User: My target is a class I SAM-dependent methyltransferase from Nesterenkonia: MGADREPLAEADRISADWLSLREAADAAARESTRAAVAALVAEAAPRTVVDVGCGTGAGGRWLLPLLEGDERWILLDHDSELLASTAHRLAERGARGPVETRQADVGDLDEVLASAGPGTLTIASALLDLLTPAQIRRLLEAVGRHQVPLLVALTVTGGMDPSPRHPDDELVSSAFNRHQQRGGRCGPRAAEVLLSAADDLRLPTQTWETPWQLGPQDTALLGQLVRDRAEVAEEQLTAEQDGDAVARVRRWREERLAQRAHGTLHLEIGHLDVLVGRAGLEPATKRL

My starting design is a 93-residue minibinder: MISREEFKELKEKLIEALLERFGNITIYSGDNFLVIELFEDEDPEEVVEFVREIFRKEGVKAKIRLIKIGPDRSLIIVRRLGGSKVYEIEERR

Here is the predicted structure of the unmutated complex.
Amino acid sequence: MGADREPLAEADRISADWLSLREAADAAARESTRAAVAALVAEAAPRTVVDVGCGTGAGGRWLLPLLEGDERWILLDHDSELLASTAHRLAERGARGPVETRQADVGDLDEVLASAGPGTLTIASALLDLLTPAQIRRLLEAVGRHQVPLLVALTVTGGMDPSPRHPDDELVSSAFNRHQQRGGRCGPRAAEVLLSAADDLRLPTQTWETPWQLGPQDTALLGQLVRDRAEVAEEQLTAEQDGDAVARVRRWREERLAQRAHGTLHLEIGHLDVLVGRAGLEPATKRL
Amino acid sequence: MISREEFKELKEKLIEALLERFGNITIYSGDNFLVIELFEDEDPEEVVEFVREIFRKEGVKAKIRLIKIGPDRSLIIVRRLGGSKVYEIEERR
């Protein structure tokens, strides 16, 4: 059997394998927000949860322990294969209420929220970098119009901080970040665009830094990240006709994969979680 | 069943008592709830029992959930109830 890598099929489709691989790191990154999100849930007492761009449902499964368990779910994604699997996995995790799936995008959110009714909590995990600024504004307009809170998780900030340092870390990171903005997508600017648009719409926000903090225990994810970052950076630099930089990225990949194999590679990837449409959920009191 | 105003008054007393008794907690609160975040040096069952005793003495019904969110962190969620059980404890991993 040939060993050719299957090319990334369908432009813009997100692999279920990738989403499954990252789920534990996503959850770990968000654990610092757990108490604040529990307070949000207790305050909002949602009867319906809408998951925008739900993917494999990691965001919903992360939230589920904080819920009563009998809420209605509306799962939105443009990938119909993911929707069926995700509804099943949510029920397996203990969701007891009705689960509805809709093949939809952010442009449909206003209609979805109109039908969802009062007591809706909207979530979106690891989505916004794939959206244009106009699509982020439409998302915010929909939640603002219907006066529902929106919890946006794991929005990339464009930061990549490997250890030990390598002289070509910035070359790889900057090429990756340029590539992520193709087609007008926000890419590394997504958190900035979200916060600016929320301010323009006079929607209150609260933020948490939720970076991945990966080390030797994250062997599979580190390997995939290094390969993907290098592949994307090579594609970008090839399009920019910088053959010397492409060679440097290939060397960077080889060196980083060797460090992973020796258990010396650590990698921090910057993310931000944002609550929109509610006053800040600060601790009422704290004692150390 | 307790009124919202009665719950708010009890909640304020509970916050003061919790902060006086326990040194390593963070409390989030609103009109109908408290969330108590506990760190490794506080015993979750002791804090739950402390909360239960205060509600019992005041004759107030509330839903109390204990959620373990890591080896060294727990949440206690206290919500005003409309006629449900006085106590519930739920362990999560």

Where do they meet?

Model: The binder lays its sheet across an alanine-rich target helix presenting E31, R34, A35, A36, A38, A39, A42 and E43, and reaches the nearby stretch from P65 to E68. Its first strand also pairs with the target's tail around A284. All structures and binding effects discussed here come from computation, with nothing measured.

User: I'm thinking about I69F in the binder's third strand, where isoleucine rests against target R34. Is it worth it?

Model: Probably, yes: a gain in binding is predicted. Phenylalanine keeps R34 and also reaches target P65 and L66, while binder I67 and F33 pick up target P65 and L281, respectively. The larger ring seems to bridge the helix and the neighbouring nonpolar patch. This mutant becomes the current lead.

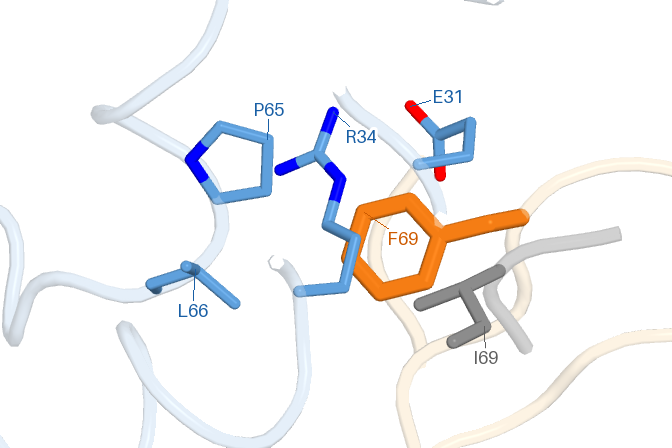
I69F is shown near target E31, R34, P65 and L66, with the old side chain gray, the new one orange and target residues blue. These views use one predicted model apiece and draw its polar contacts as dashes; a bond that most other predictions lack is treated as absent in the text.

User: Binder Y28, in the first strand, lies against target A35, A36, A39, L281 and P283. Does Y28W make the binder stickier?

Model: Yes, it is predicted to be stickier. Tryptophan retains those partners and adds target E282, probably filling the space between helix and tail more fully. Elsewhere, binder R65 gains a hydrogen bond to the backbone of target L66, while binder L19 and F33 lose touch with target K286 and L281, respectively. Y28W joins I69F in the current lead.

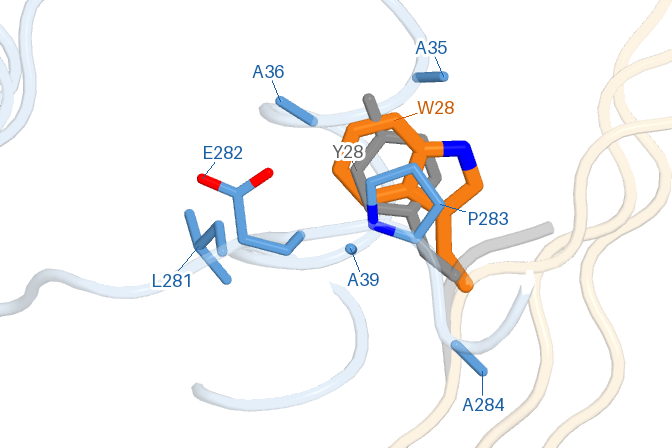
Y28W is shown with target A35, A36, A39, L281, E282 and P283.

User: In the third strand, binder I67 contacts target P65 and L66. Does I67V bind less well than the current lead?

Model: No, it is expected to bind about as well. Valine is one carbon smaller and keeps P65 while losing L66, which suggests that this position can spare a little nonpolar contact. The mutation is not carried forward.

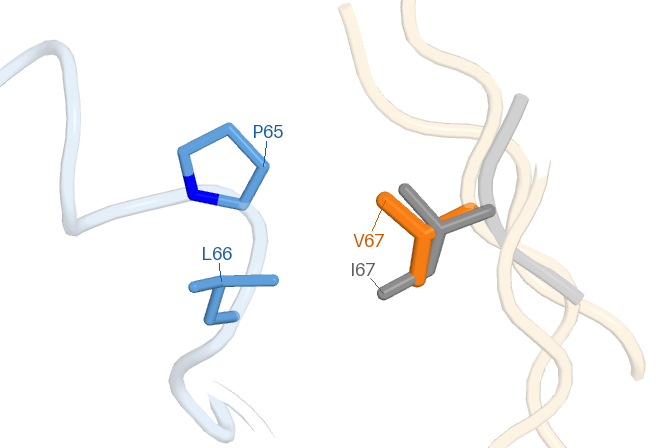
I67V is shown beside target P65 and L66.

User: Binder F33, in the second strand, sits on target A39, A42 and E43. What consequence does F33Y have for binding?

Model: Essentially none is predicted. Tyrosine covers the same residues, and its hydroxyl finds no hydrogen bond to the target. The aromatic ring common to both probably does the work. F33 stays.

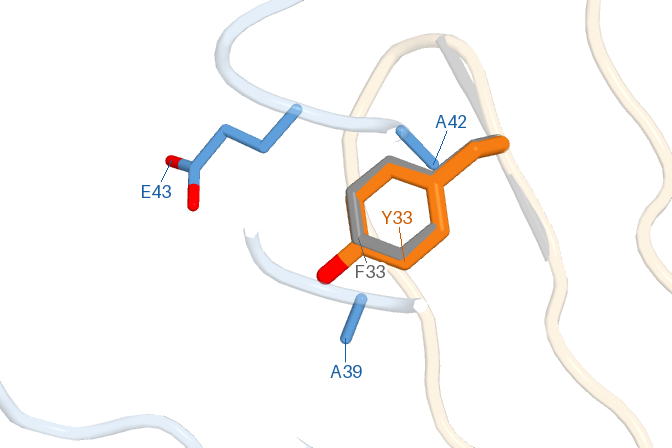
F33Y is shown against target A39, A42 and E43.

User: Back at binder I67, next to target P65 and L66, does I67D leave affinity intact?

Model: No, predicted affinity drops. Aspartate only grazes those two residues. Its carboxylate is costly to withdraw from water, and proline and leucine side chains offer nothing in compensation, which may explain why it fares worse than the similarly small valine. The current lead keeps I67.

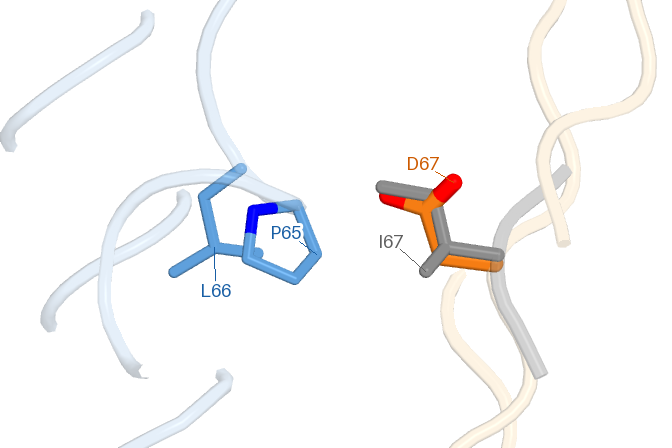
I67D is shown beside target P65 and L66.

User: Binder L75, in the fourth strand, presses against target R34 and A35. Is L75E a gain or a loss, in your view?

Model: Seemingly a loss, and a large one in the predictions. Glutamate still touches both residues and even forms a hydrogen bond to the backbone of A35, but it makes no salt bridge with R34. The likely problem is that an acidic group now occupies a sheltered spot suited to leucine, at a cost one hydrogen bond cannot repay. L75 is retained.

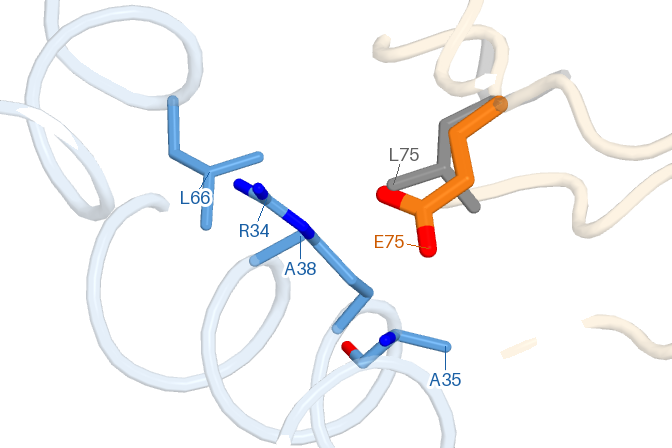
L75E is shown with target R34, A35, A38 and L66.

User: Further along that strand, binder I77 only brushes target A38 and A42. Is I77L worth making?

Model: Not for binding, as no real change is expected. Leucine makes glancing contact with target A38 and L66, and binder R65 loses its hydrogen bond to the L66 backbone. Neither isomer engages the target closely, which may be why the swap matters so little. I77 stays.

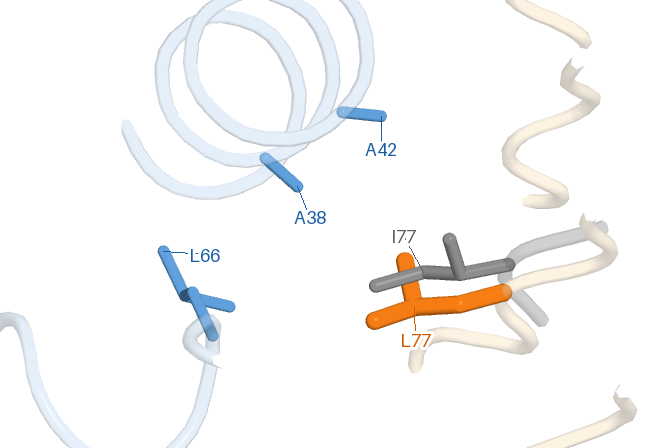
I77L is shown near target A38, A42 and L66.

User: Binder W28 spans target A35, A36 and A39 and the tail from L281 to P283. Does W28N make the binder stickier?

Model: No, it is predicted to be far less sticky. Asparagine gives up all those contacts and rests against target A284 instead. Binder T26 also loses target P283, and the backbone hydrogen bonding of binder I27 moves from target A284 to T285. A small polar side chain apparently cannot cover helix and tail together as tyrosine and tryptophan do. The current lead keeps W28.

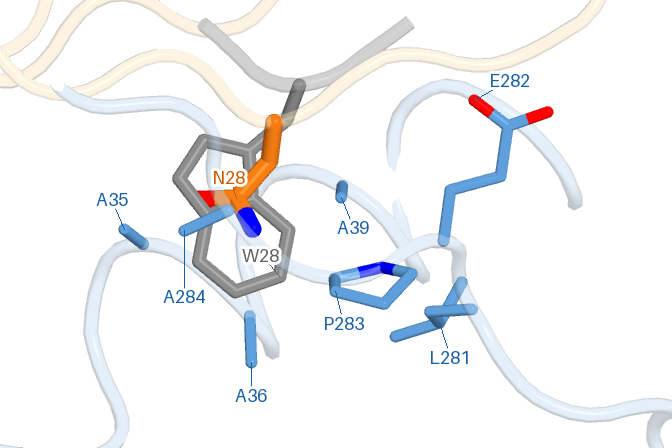
W28N is shown with target A35, A36, A39 and L281 through A284.

User: In the second strand, binder E37 leans on target A35. Does E37R bind less well than the current lead?

Model: Yes, less well, according to the predictions. Arginine still touches A35, and some contacts even appear elsewhere, including a hydrogen bond from binder W28 to the backbone of target L281. The contacts do not explain the loss. Reversing the charge may be unfavorable here, but that is only an inference. E37 stays.

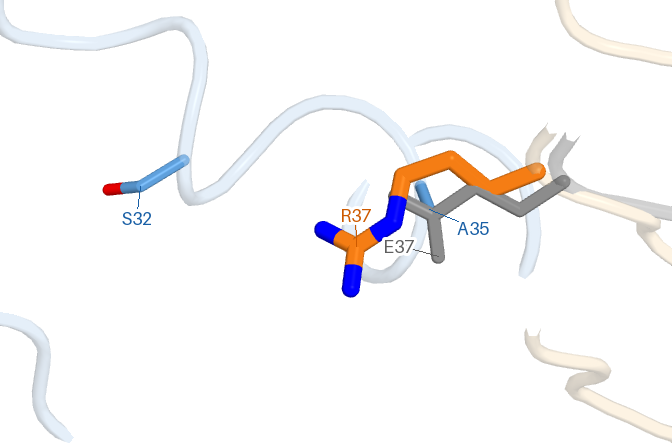
E37R is shown near target S32 and A35.

User: Binder R79, in the fourth strand, forms a salt bridge with target E68. What does R79K do to binding?

Model: Computed binding is about unchanged. Lysine preserves the salt bridge, so either positively charged side chain seems able to reach the glutamate. The current lead keeps R79.

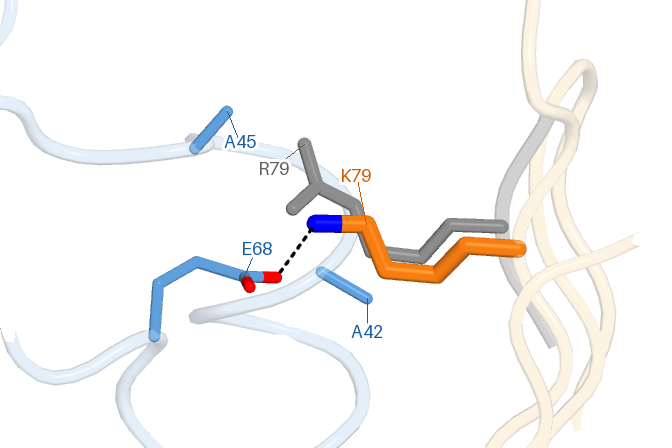
R79K is shown with target A42, A45 and E68.

User: Binder G23 lies in a loop and has only marginal contact with target R287. Does G23D leave affinity intact?

Model: Yes, predicted affinity is intact. Aspartate makes no lasting contact with the target, despite carrying the opposite charge to R287. It probably stays in water, where its charge costs little. The mutation is not adopted.

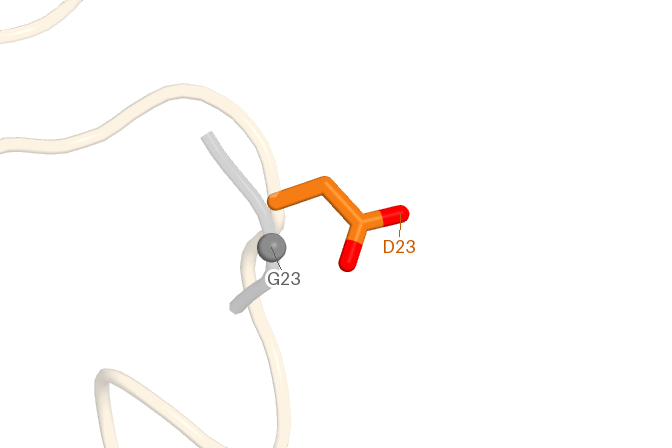
G23D is shown with no target residue close enough to be drawn.

User: In the current lead, R73 on the binder's fourth strand just skims target E31 and R34. Would you call R73K a gain or a loss?

Model: Seemingly neither, as the predictions make it a wash. Lysine donates a hydrogen bond to the backbone of E31, but such a bond from a flexible side chain may do little more than replace one with water. Lysine is not carried forward.

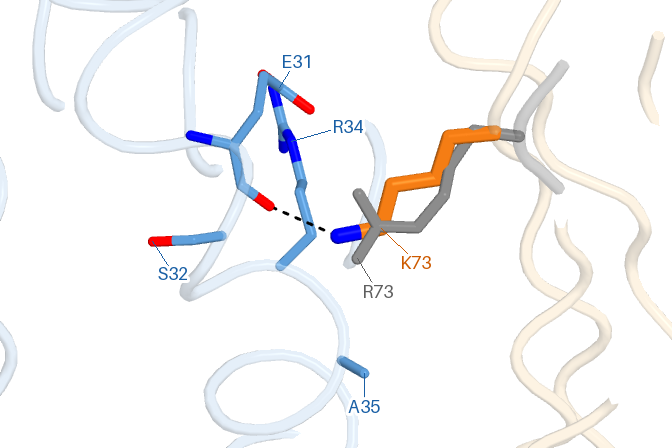
R73K is shown near target E31, S32, R34 and A35.

User: What about R73H, replacing that same arginine at the fringe of target E31 and R34? Is it worth it?

Model: Probably, yes: binding is predicted to improve. Histidine forms a hydrogen bond to E31 and settles against both E31 and R34. Its compact ring seems to combine polar bonding with a close fit that the long arginine and lysine chains miss. R73H joins I69F+Y28W in the current lead.

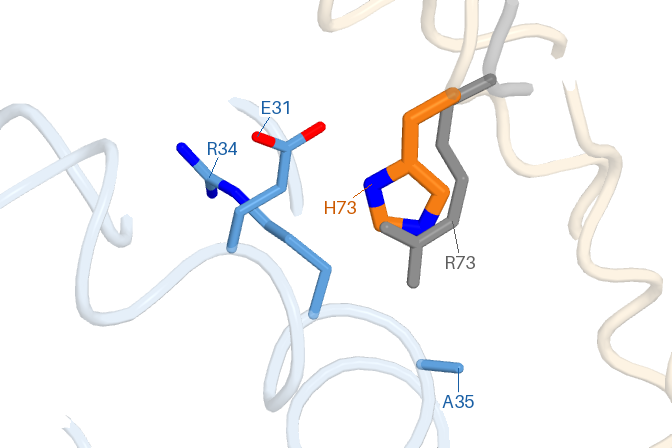
R73H is shown with target E31, R34 and A35.

User: Binder S29, in the first strand, has little contact with the target beyond a light touch on A284. Does S29A make the binder stickier?

Model: No, it is modelled as about equally sticky. Alanine touches A284 just as lightly, so the serine hydroxyl appears to contribute little to the interface. Binder F69 picks up target E31 without evident benefit. S29 stays.

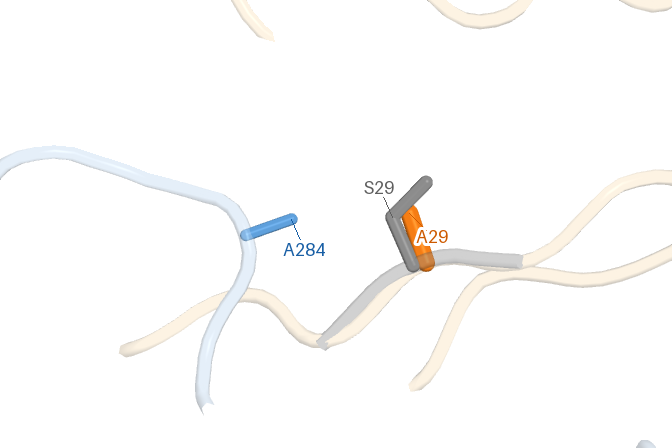
S29A is shown beside target A284.

User: Binder I67 still rests on target P65 and L66. Does the I67L mutant bind less well than the current lead?

Model: No, it is predicted to bind just as well. Leucine keeps L66 and lets go of P65, which binder F69 now contacts. Taken with valine and aspartate, this suggests that nonpolar character matters more here than exact shape. I67 is retained.

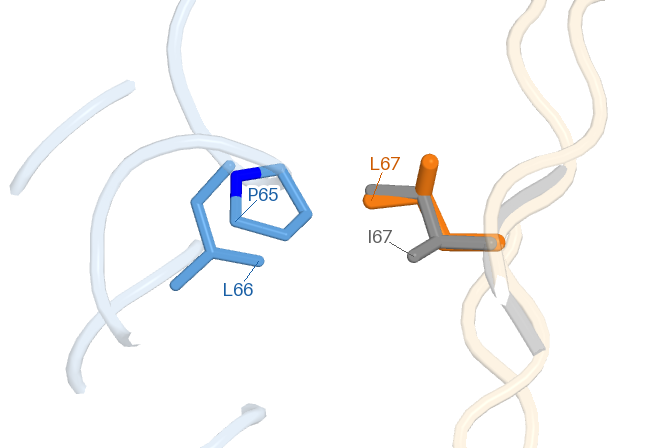
I67L is shown beside target P65 and L66.

User: Binder R79 still pairs with target E68. What consequence does R79K have now that the binder carries H73?

Model: Again, essentially none is predicted. Lysine makes the same salt bridge, supporting the idea that the two basic residues are interchangeable here. The current lead is unchanged.

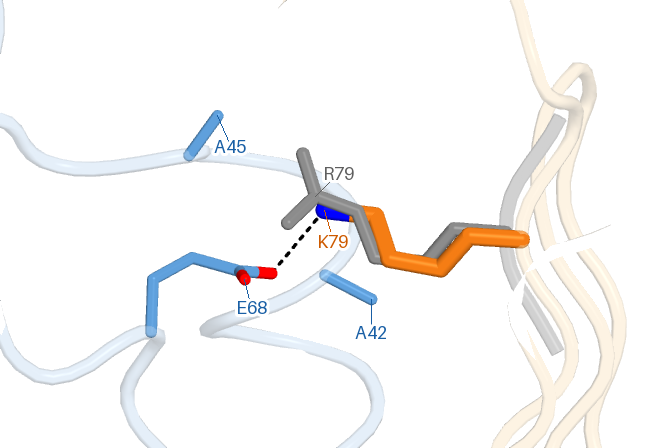
R79K is shown near target A42, A45 and E68.

User: Which design comes out best overall?

Model: The best is I69F+Y28W+R73H, which is predicted to bind far better than the starting design and has a confidently modelled interface. Its sequence is: MISREEFKELKEKLIEALLERFGNITIWSGDNFLVIELFEDEDPEEVVEFVREIFRKEGVKAKIRLIKFGPDHSLIIVRRLGGSKVYEIEERR

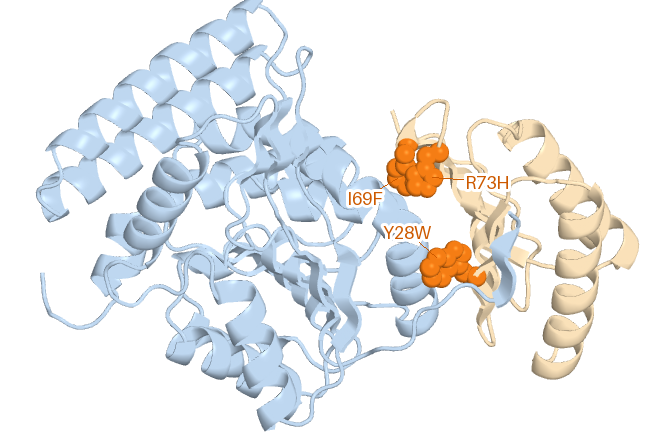
The whole final complex is shown with the target pale blue, the binder pale orange and the side chains changed by I69F+Y28W+R73H as orange spheres.

User: So what does this target want from a binder?

Model: The predictions favor a sheet that covers the target's alanine-rich helix with large nonpolar side chains, while binder I27 pairs through its backbone with target A284 and T285. Binder position 28 does best with a broad aromatic ring between helix and tail, with tryptophan ahead of tyrosine. Phenylalanine at 69 links target R34 to L66, leucine at 75 covers target R34 and A35, and histidine at 73 suits target E31 better than arginine or lysine does.

Other binder positions allow some choice: phenylalanine or tyrosine at 33, any of isoleucine, valine and leucine at 67, and arginine or lysine at 79 opposite target E68. The mutations tried at the lightly engaged positions 23, 29 and 77 make little predicted difference.

The predictions argue most strongly against shrinking binder position 28 to asparagine or putting glutamate at 75. They also disfavor aspartate at 67 and arginine in place of E37. Overall, they favor rings that fit closely against the target, with added charge kept out of the nonpolar contacts.